# Fitting a nanobody to a Fido domain's helical face

This site posed a mixed chemical problem: its helices displayed tryptophans and leucines right beside acidic and basic side chains. A binder had to cover the greasy parts without stranding the charges. The target was a Fido domain-containing protein, possibly just one domain of it, and the binder was a 116-residue nanobody.

Target sequence: MQLDTLVPVDQRPDADQLSAILDLCAWAHAEWIRIHPFANGNGRTARLWANSLALRYGLPPFIRLRPRPDNGYGDAGAKAMQGDWRPTAVVFQRLLDAFIEEH

Starting nanobody: EVQLVESGGGLVQAGGSLRLFCAASGFTFSNYMDAWLRQAPGKRREWVALIGPNGYTKYADSVKDRFTISRDNAKNTVSLQMNSLKPEDTAIYFCARFDVLAIALWGQGTQVTVSS

Modelled complex:
């Protein structure tokens, strides 16, 4: 089994890489929510996983685990349940921007 | 057994075109995010294009309007049409597929060489 990651990026990805990494994180998070593998805790698990992906690709863990994020996160999750992952990408861009401004 | 096999690389003069193919086999999921990446000698691997569910595509600025990624889910193939090729496009091109855990699987790559 080939278990390779993306080619390692600098700790500071450029704008193209950042945009692609955010979309990947949002897609993975939204897909986890859509599949809904557990009775409870799917949101917390999806957030933890998305932060792990972010860290793997050179981003900080910008998604608050508790309490759940504001900024339209819940509405985006509802869209993810219906198969529309793109609203989660918009939320994740906002969360990353807010994280970077605070740090 | 899951596999990705790239093909279509070769030598081409600047201004020319090539079409790369990626054959995916053994995968059982349906909502993949797929990518083309490239790596030139002595440089880091960089993403080139992404394709995902519901018509999603995204391109690196350096290839925008020259490259087109496409996917045929019935045939399990991902393609990259490369037009107006430049010497700086010379690289080994890799196809990658991300599952729901965002773990990338890739092939061995196909060489593209653009002569000036």
């Amino acid at each position: 089994m080939q278990l390779d990651t993306l080619v390692p990026v600098d700790q500071r990805p450029d704008a193209d890489q950042l945009s692609a990494i955010l979309d990947l994180c949002a897609w993975a998070h939204a897909e986890w929510i859509r599949i809904h593998p557990f009775a409870n805790g799917n949101g917390r698990t999806a957030r933890l996983w998305a932060n792990s992906l972010a860290l793997r690709y050179g981003l900080p863990p910008f998604i608050r685990l508790r309490p759940r994020p504001d900024n339209g996160y819940g509405d985006a999750g509802a869209k993810a349940m219906q198969g529309d992952w793109r609203p989660t990408a918009v939320v994740f861009q906002r969360l990353l921007d807010a994280f970077i401004e605070e740090h | 057994e899951v596999q990705l096999v790239e093909s279509g690389g070769g030598l081409v003069q600047a201004g020319g075109s090539l079409r790369l193919f990626c054959a995916a086999s053994g995968f059982t999921f349906s909502n993949y995010m797929d990518a083309w990446l490239r790596q030139a000698p002595g440089k880091r691997r960089e993403w080139v294009a992404l394709i995902g569910p519901n018509g999603y595509t995204k391109y690196a600025d350096s290839v925008k309007d020259r490259f087109t990624i496409s996917r045929d889910n019935a045939k399990n193939t991902v393609s990259l049409q490369m037009n107006s090729l430049k010497p700086e496009d010379t690289a080994i091109y890799f196809c990658a597929r991300f599952d729901v855990l965002a773990i990338a699987l890739w092939g061995q790559g196909t060489q593209v060489t653009v002569s000036s």

Every structure and binding outcome here came from computation rather than experiment. Numbering is sequential along each chain, with no antibody scheme applied. All mutations were in the binder, and each trial was compared with the baseline, the best design up to that point.

## The hydrophobic patch and its polar border

Trial 1 combined M33V in CDR1 with A102G in CDR3. M33 had rested against target L24, W27 and W85, and A102 against target L24 and L53. With both in place, predicted binding fell sharply. No reliable pose emerged. Trimming two side chains may have left the patch underfilled, but neither mutation could be blamed individually.

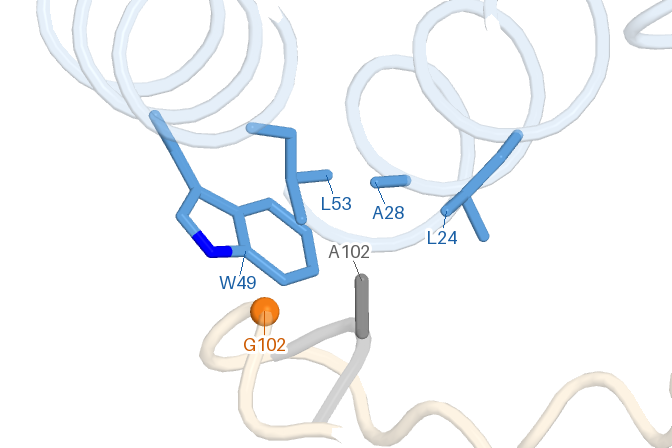
A102G near target L24, W49 and L53, with the old side chain gray, the new one orange and target residues blue. These views use one predicted model apiece and draw its polar contacts as dashes; a bond that most other predictions lack is treated as absent in the text.

Trial 2 made V100L, L101D and A104Q in CDR3. V100 had touched target E31 and I35, L101 had met target W32 and W49, and A104 had grazed target L3 and D4. The predicted effect was strongly unfavorable. The complex could not be modelled confidently; a carboxylate between two tryptophans was a plausible culprit, since burying charge is costly.

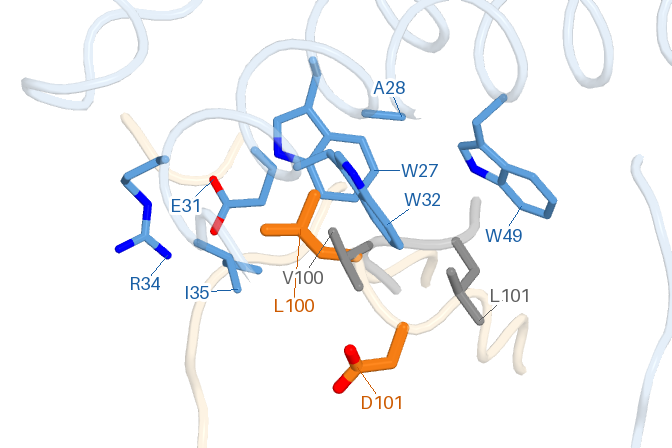
V100L and L101D laid onto the earlier pose, near target E31, W32, I35 and W49.

Trial 3 brought N31Y in CDR1, plus Y56D and K58S in CDR2. N31 had hydrogen-bonded to target W27 and E31. Y56 had bonded to target D23 and leaned on W85 and R86, while K58 had bonded to target S19 and salt-bridged D23. The direction of predicted binding was steeply downward. No dependable pose was found, perhaps because target D23 lost two partners and gained an acidic neighbor.

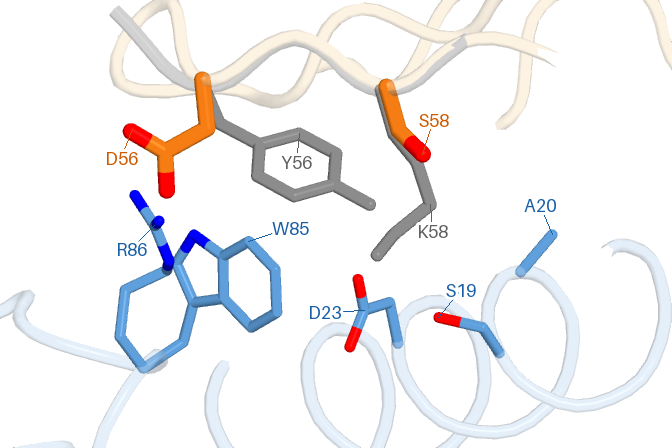
K58S and Y56D laid onto the earlier pose, near target S19, D23, W85 and R86.

Trial 4 tried Y56R, D99E and I103V. Besides the Y56 contacts just described, D99 had brushed target W27 and I103 had touched target L3. The variant was predicted to underperform the baseline badly. Its placement was uncertain. Arginine might have suited target D23, but it removed a ring and brought positive charge near target R86.

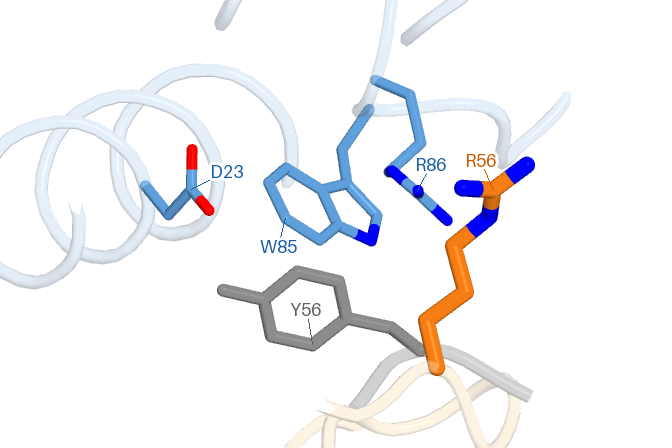
Y56R laid onto the earlier pose, beside target D23, W85 and R86.

## Around target W27

Trial 5 paired Y32W with F98W. Y32 had only skimmed target W27, whereas F98 in CDR3 had pressed against target L6, L24 and W27. With these in place, predicted binding stayed about level, and the baseline was kept. Binder W32 remained peripheral. W98 held both leucines and traded target W27 for a hydrogen bond to target Y57, apparently an even exchange.

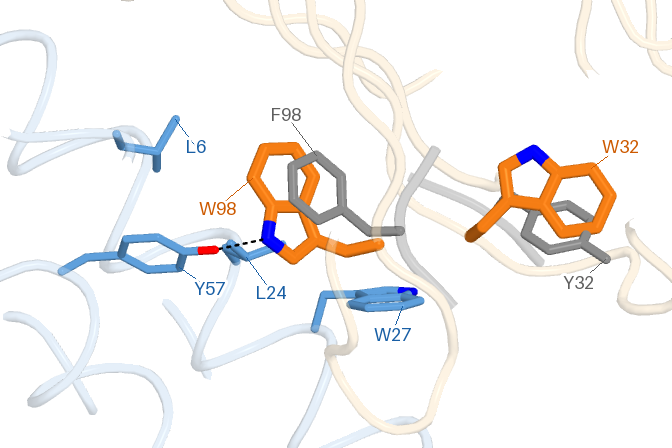
F98W and Y32W, with target L6, L24, W27 and Y57.

Trial 6 introduced N31E and V100P, replacing the asparagine bonded to target W27 and E31 and the valine against target E31 and I35. The computed effect was unfavorable. The new glutamate lost both bonds, and target E31 may have repelled it. P100 touched target W27 and E31 and made a backbone bond to W49, but binder P53, N54 and L101 each lost a contact.

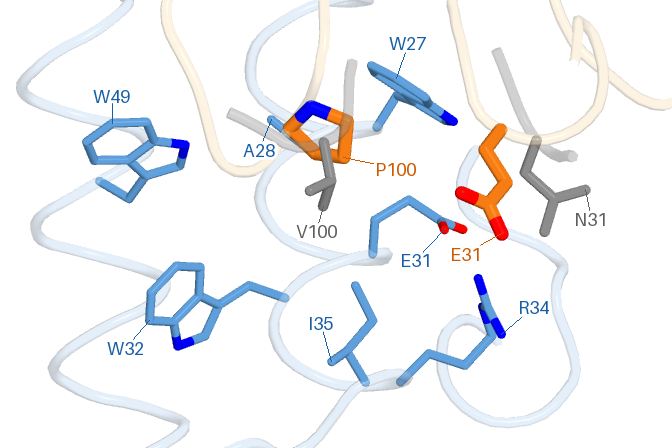
V100P and N31E, with target W27, E31, I35 and W49.

Trial 7 combined G52F, F98Y and A104V. G52 in CDR2 had made no steady contact, F98 had met target L6, L24 and W27, and A104 had grazed target L3 and D4. Predicted binding moved upward, making this the baseline. F52 lay against target D23, W27 and W85, Y98 kept only target L6, and V104 reached target D4. A ring filling space beside two tryptophans was the most appealing explanation, though it was not isolated.

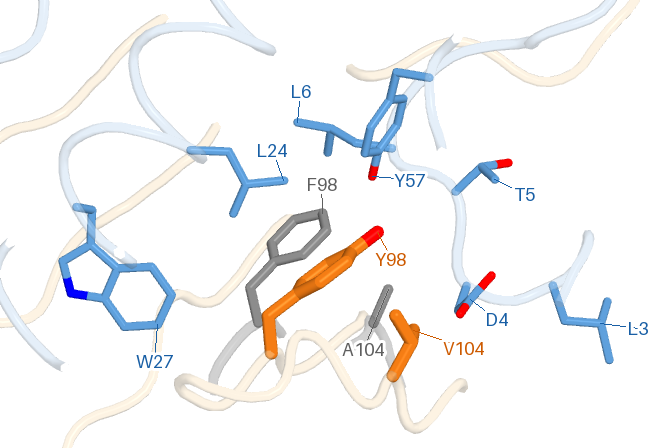
F98Y and A104V, with target D4, L6, L24 and W27.

Trial 8 made Y32S, Y56N and Y98F. Y32 had brushed target W27, Y56 had bonded to target D23 and covered W85 and R86, and Y98 had touched target L6. The binder was predicted to fall far short of the baseline. With three tyrosines gone and no trustworthy pose, the cause remained unclear.

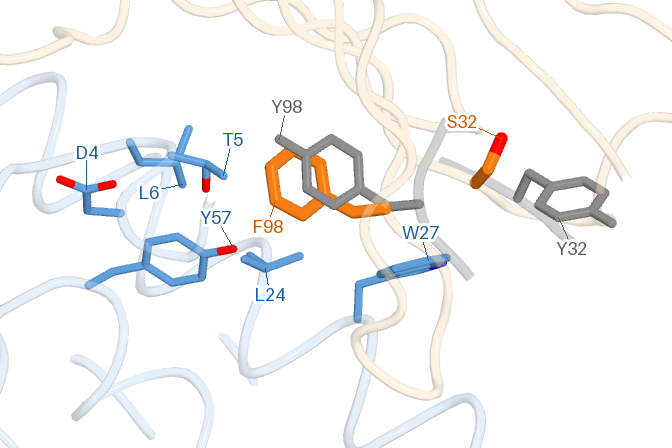
Y98F and Y32S, with target L6, L24, W27 and Y57.

Trial 9 tested F52L and V104L. F52 had spanned target D23, W27 and W85, and V104 had touched target D4. With the two leucines in place, predicted binding dropped steeply. No convincing pose appeared. Leucine at 52 may have been a poor substitute for a flat ring, or the larger residue at 104 may have crowded the target.

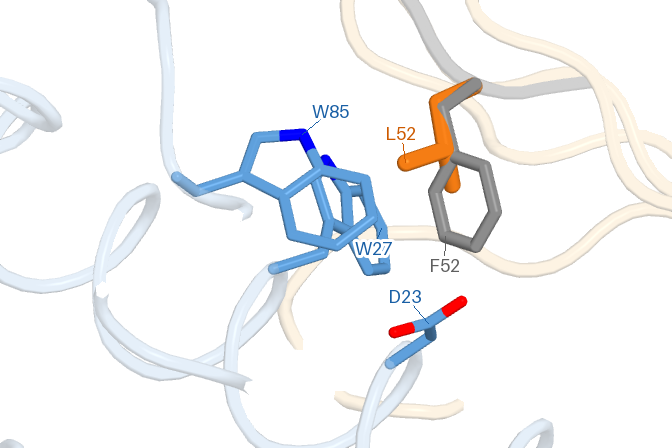
F52L laid onto the earlier pose, among target D23, W27 and W85.

## The CDR2 side and the CDR3 loop

Trial 10 paired K58R with V104A. K58 had contacted target S19, A20 and D23, and V104 target D4. The predicted effect was essentially null, so the baseline stood. R58 preserved the salt bridge to target D23 but lost the hydrogen bond to S19, and A104 scarcely reached target D4. Neither lost contact seemed essential.

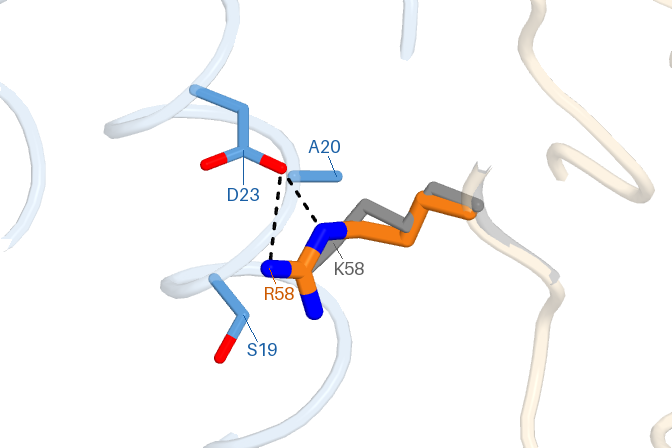
K58R beside target S19, A20 and D23.

Trial 11 combined F52P, L101F and V104A, whose original residues had touched target D23, W27 and W85, target W49, and target D4, respectively. Predicted binding headed sharply downward. P52 retained only target W85, although F101 added target W32, and A104 grazed target Q2 and L3. Because V104A had been tolerated in trial 10, losing the ring at 52 was the leading suspect.

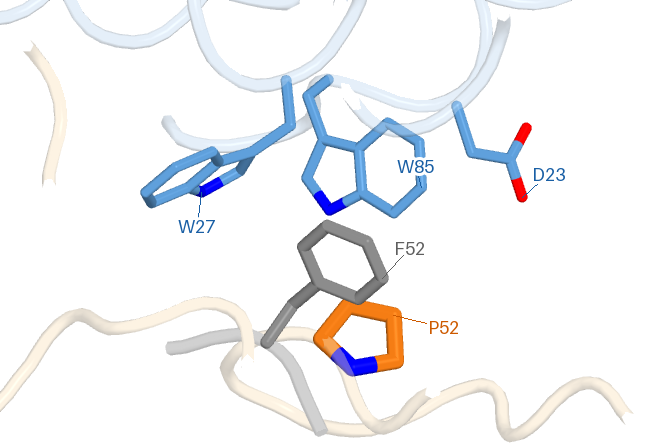
F52P among target D23, W27 and W85.

Trial 12 made Y32S and Y98F, replacing the tyrosines near target W27 and L6. The binder was predicted to trail the baseline by a wide margin. Both replacements kept those contacts, so the local picture explained little. Binder N31 and M33 lost packing against target E31 and L24, hinting that Y32 might have supported CDR1. The fall in trial 8 evidently had not required Y56N.

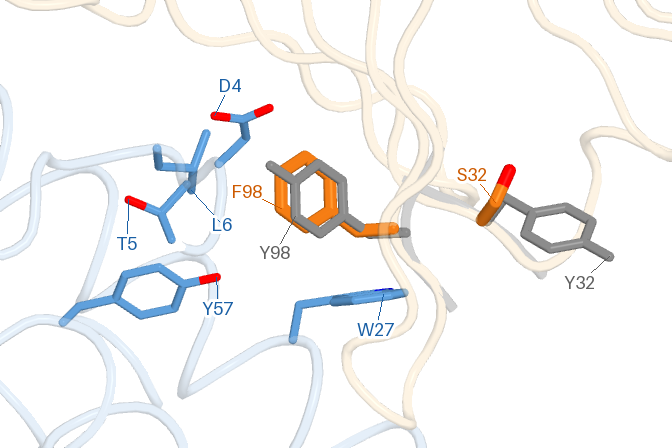
Y98F and Y32S, with target L6, W27 and Y57.

Trial 13 introduced N54D and V100Y. N54 had bonded to the backbone of target G83 and touched W85. V100 had met target E31 and I35, with a backbone bond to W49. With this pair in place, predicted binding rose, and it became the baseline. D54 hydrogen-bonded to target W85, while Y100 kept valine's contacts and added target W32. Either the new bond or the broader aromatic surface could have helped.

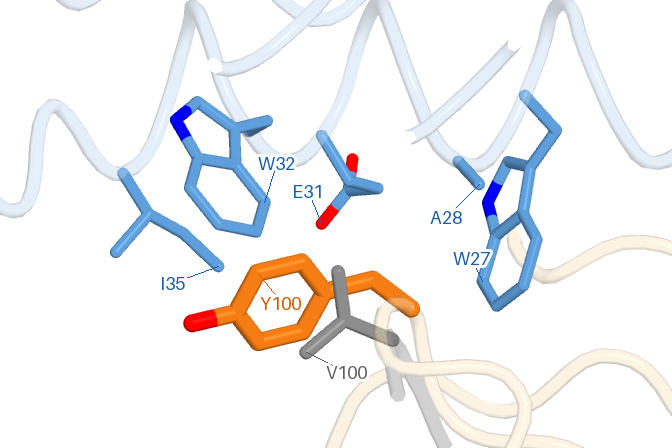
V100Y with target W27, E31, W32 and I35.

Trial 14 tried P53I, Y56D and D99L. P53 had rested on target W27, Y56 on target W85 and R86, and D99 had skimmed target W27. The computed effect was severely unfavorable. The pose was unreliable, as in every variant so far lacking Y56, although removing proline could also have reshaped CDR2.

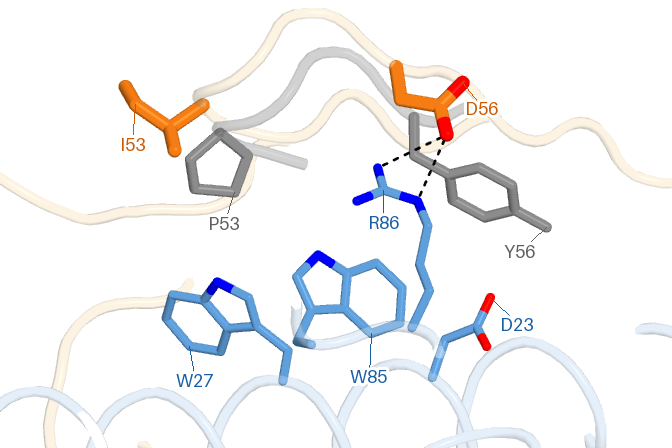
Y56D and P53I, with target D23, W27, W85 and R86.

Trial 15 paired D99I with A102V. D99 had hardly touched target W27; A102 had met target L53 and made a backbone bond to target R56. Predicted binding went far downward. I99 found no steady partner, V102 merely brushed target W49, and binder Y100 lost its backbone bond to that tryptophan. Two β-branched residues may have distorted CDR3.

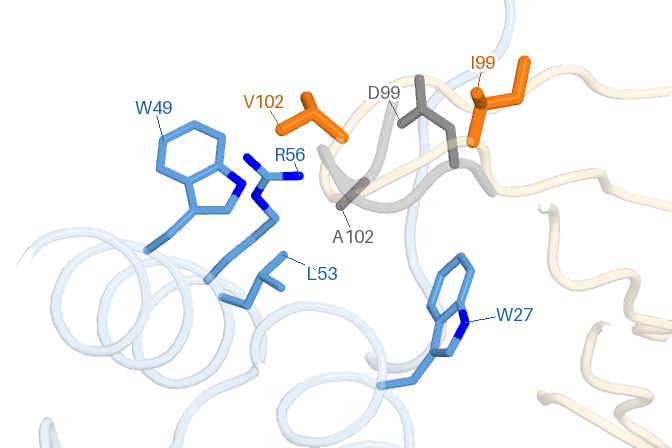
A102V and D99I, with target W27, W49, L53 and R56.

Trial 16 combined K58N with A102G. K58 had bonded to target S19, touched A20 and salt-bridged D23, while A102 had contacted target L53 and R56. The binder was predicted to outbind the baseline, and both mutations were kept. N58 hydrogen-bonded to target S19 and D23, suggesting that a charge was unnecessary there. G102 kept the backbone bond to target R56, and framework W47 gained target I21 and Y57. In hindsight, M33V looked the likelier problem in trial 1, though the background had changed.

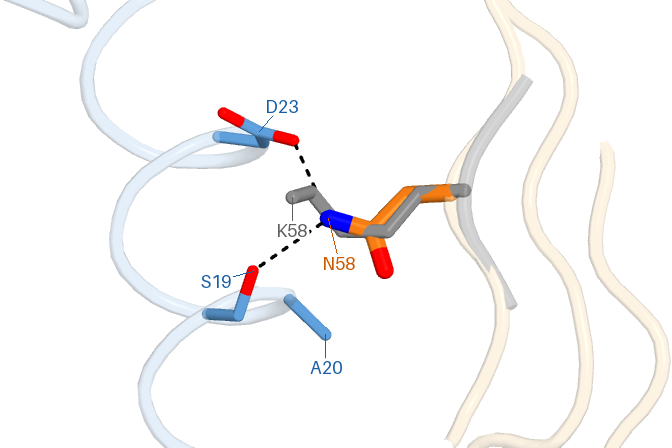
K58N beside target S19, A20 and D23.

## The whole interface

The best design came from trial 16 and carried G52F, N54D, K58N, F98Y, V100Y, A102G and A104V. It had a confidently modelled interface and was predicted to bind far better than the start.

Final nanobody: EVQLVESGGGLVQAGGSLRLFCAASGFTFSNYMDAWLRQAPGKRREWVALIFPDGYTNYADSVKDRFTISRDNAKNTVSLQMNSLKPEDTAIYFCARYDYLGIVLWGQGTQVTVSS

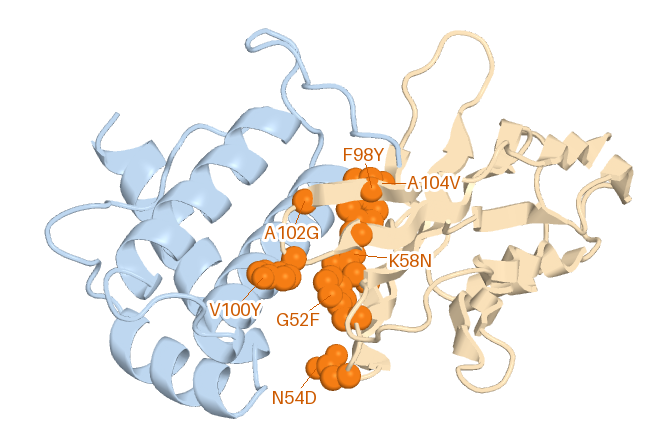
The final complex, with the target pale blue, the binder pale orange and side chains differing from the start as orange spheres.

The predictions favored aromatic cover for the target's tryptophans: binder F52 between W27 and W85, Y56 over W85 and R86, and Y100 against W27, W32 and I35. Binder M33, P53 and L101 added nonpolar contact, and framework W47 covered target A20 and I21. At the rim, they favored hydrogen-bonding side chains, with binder N31, D54 and N58 meeting target E31, W85 and the S19/D23 pair, respectively. A small residue at 102 suited a CDR3 whose backbone bonded to target W49 and R56.

The predictions argued against losing the rings at binder 52 or 56, placing acids at 31 or 101, putting β-branched residues at both 99 and 102, and combining Y32S with Y98F. Since every trial changed several residues, these preferences remained inferences from combinations.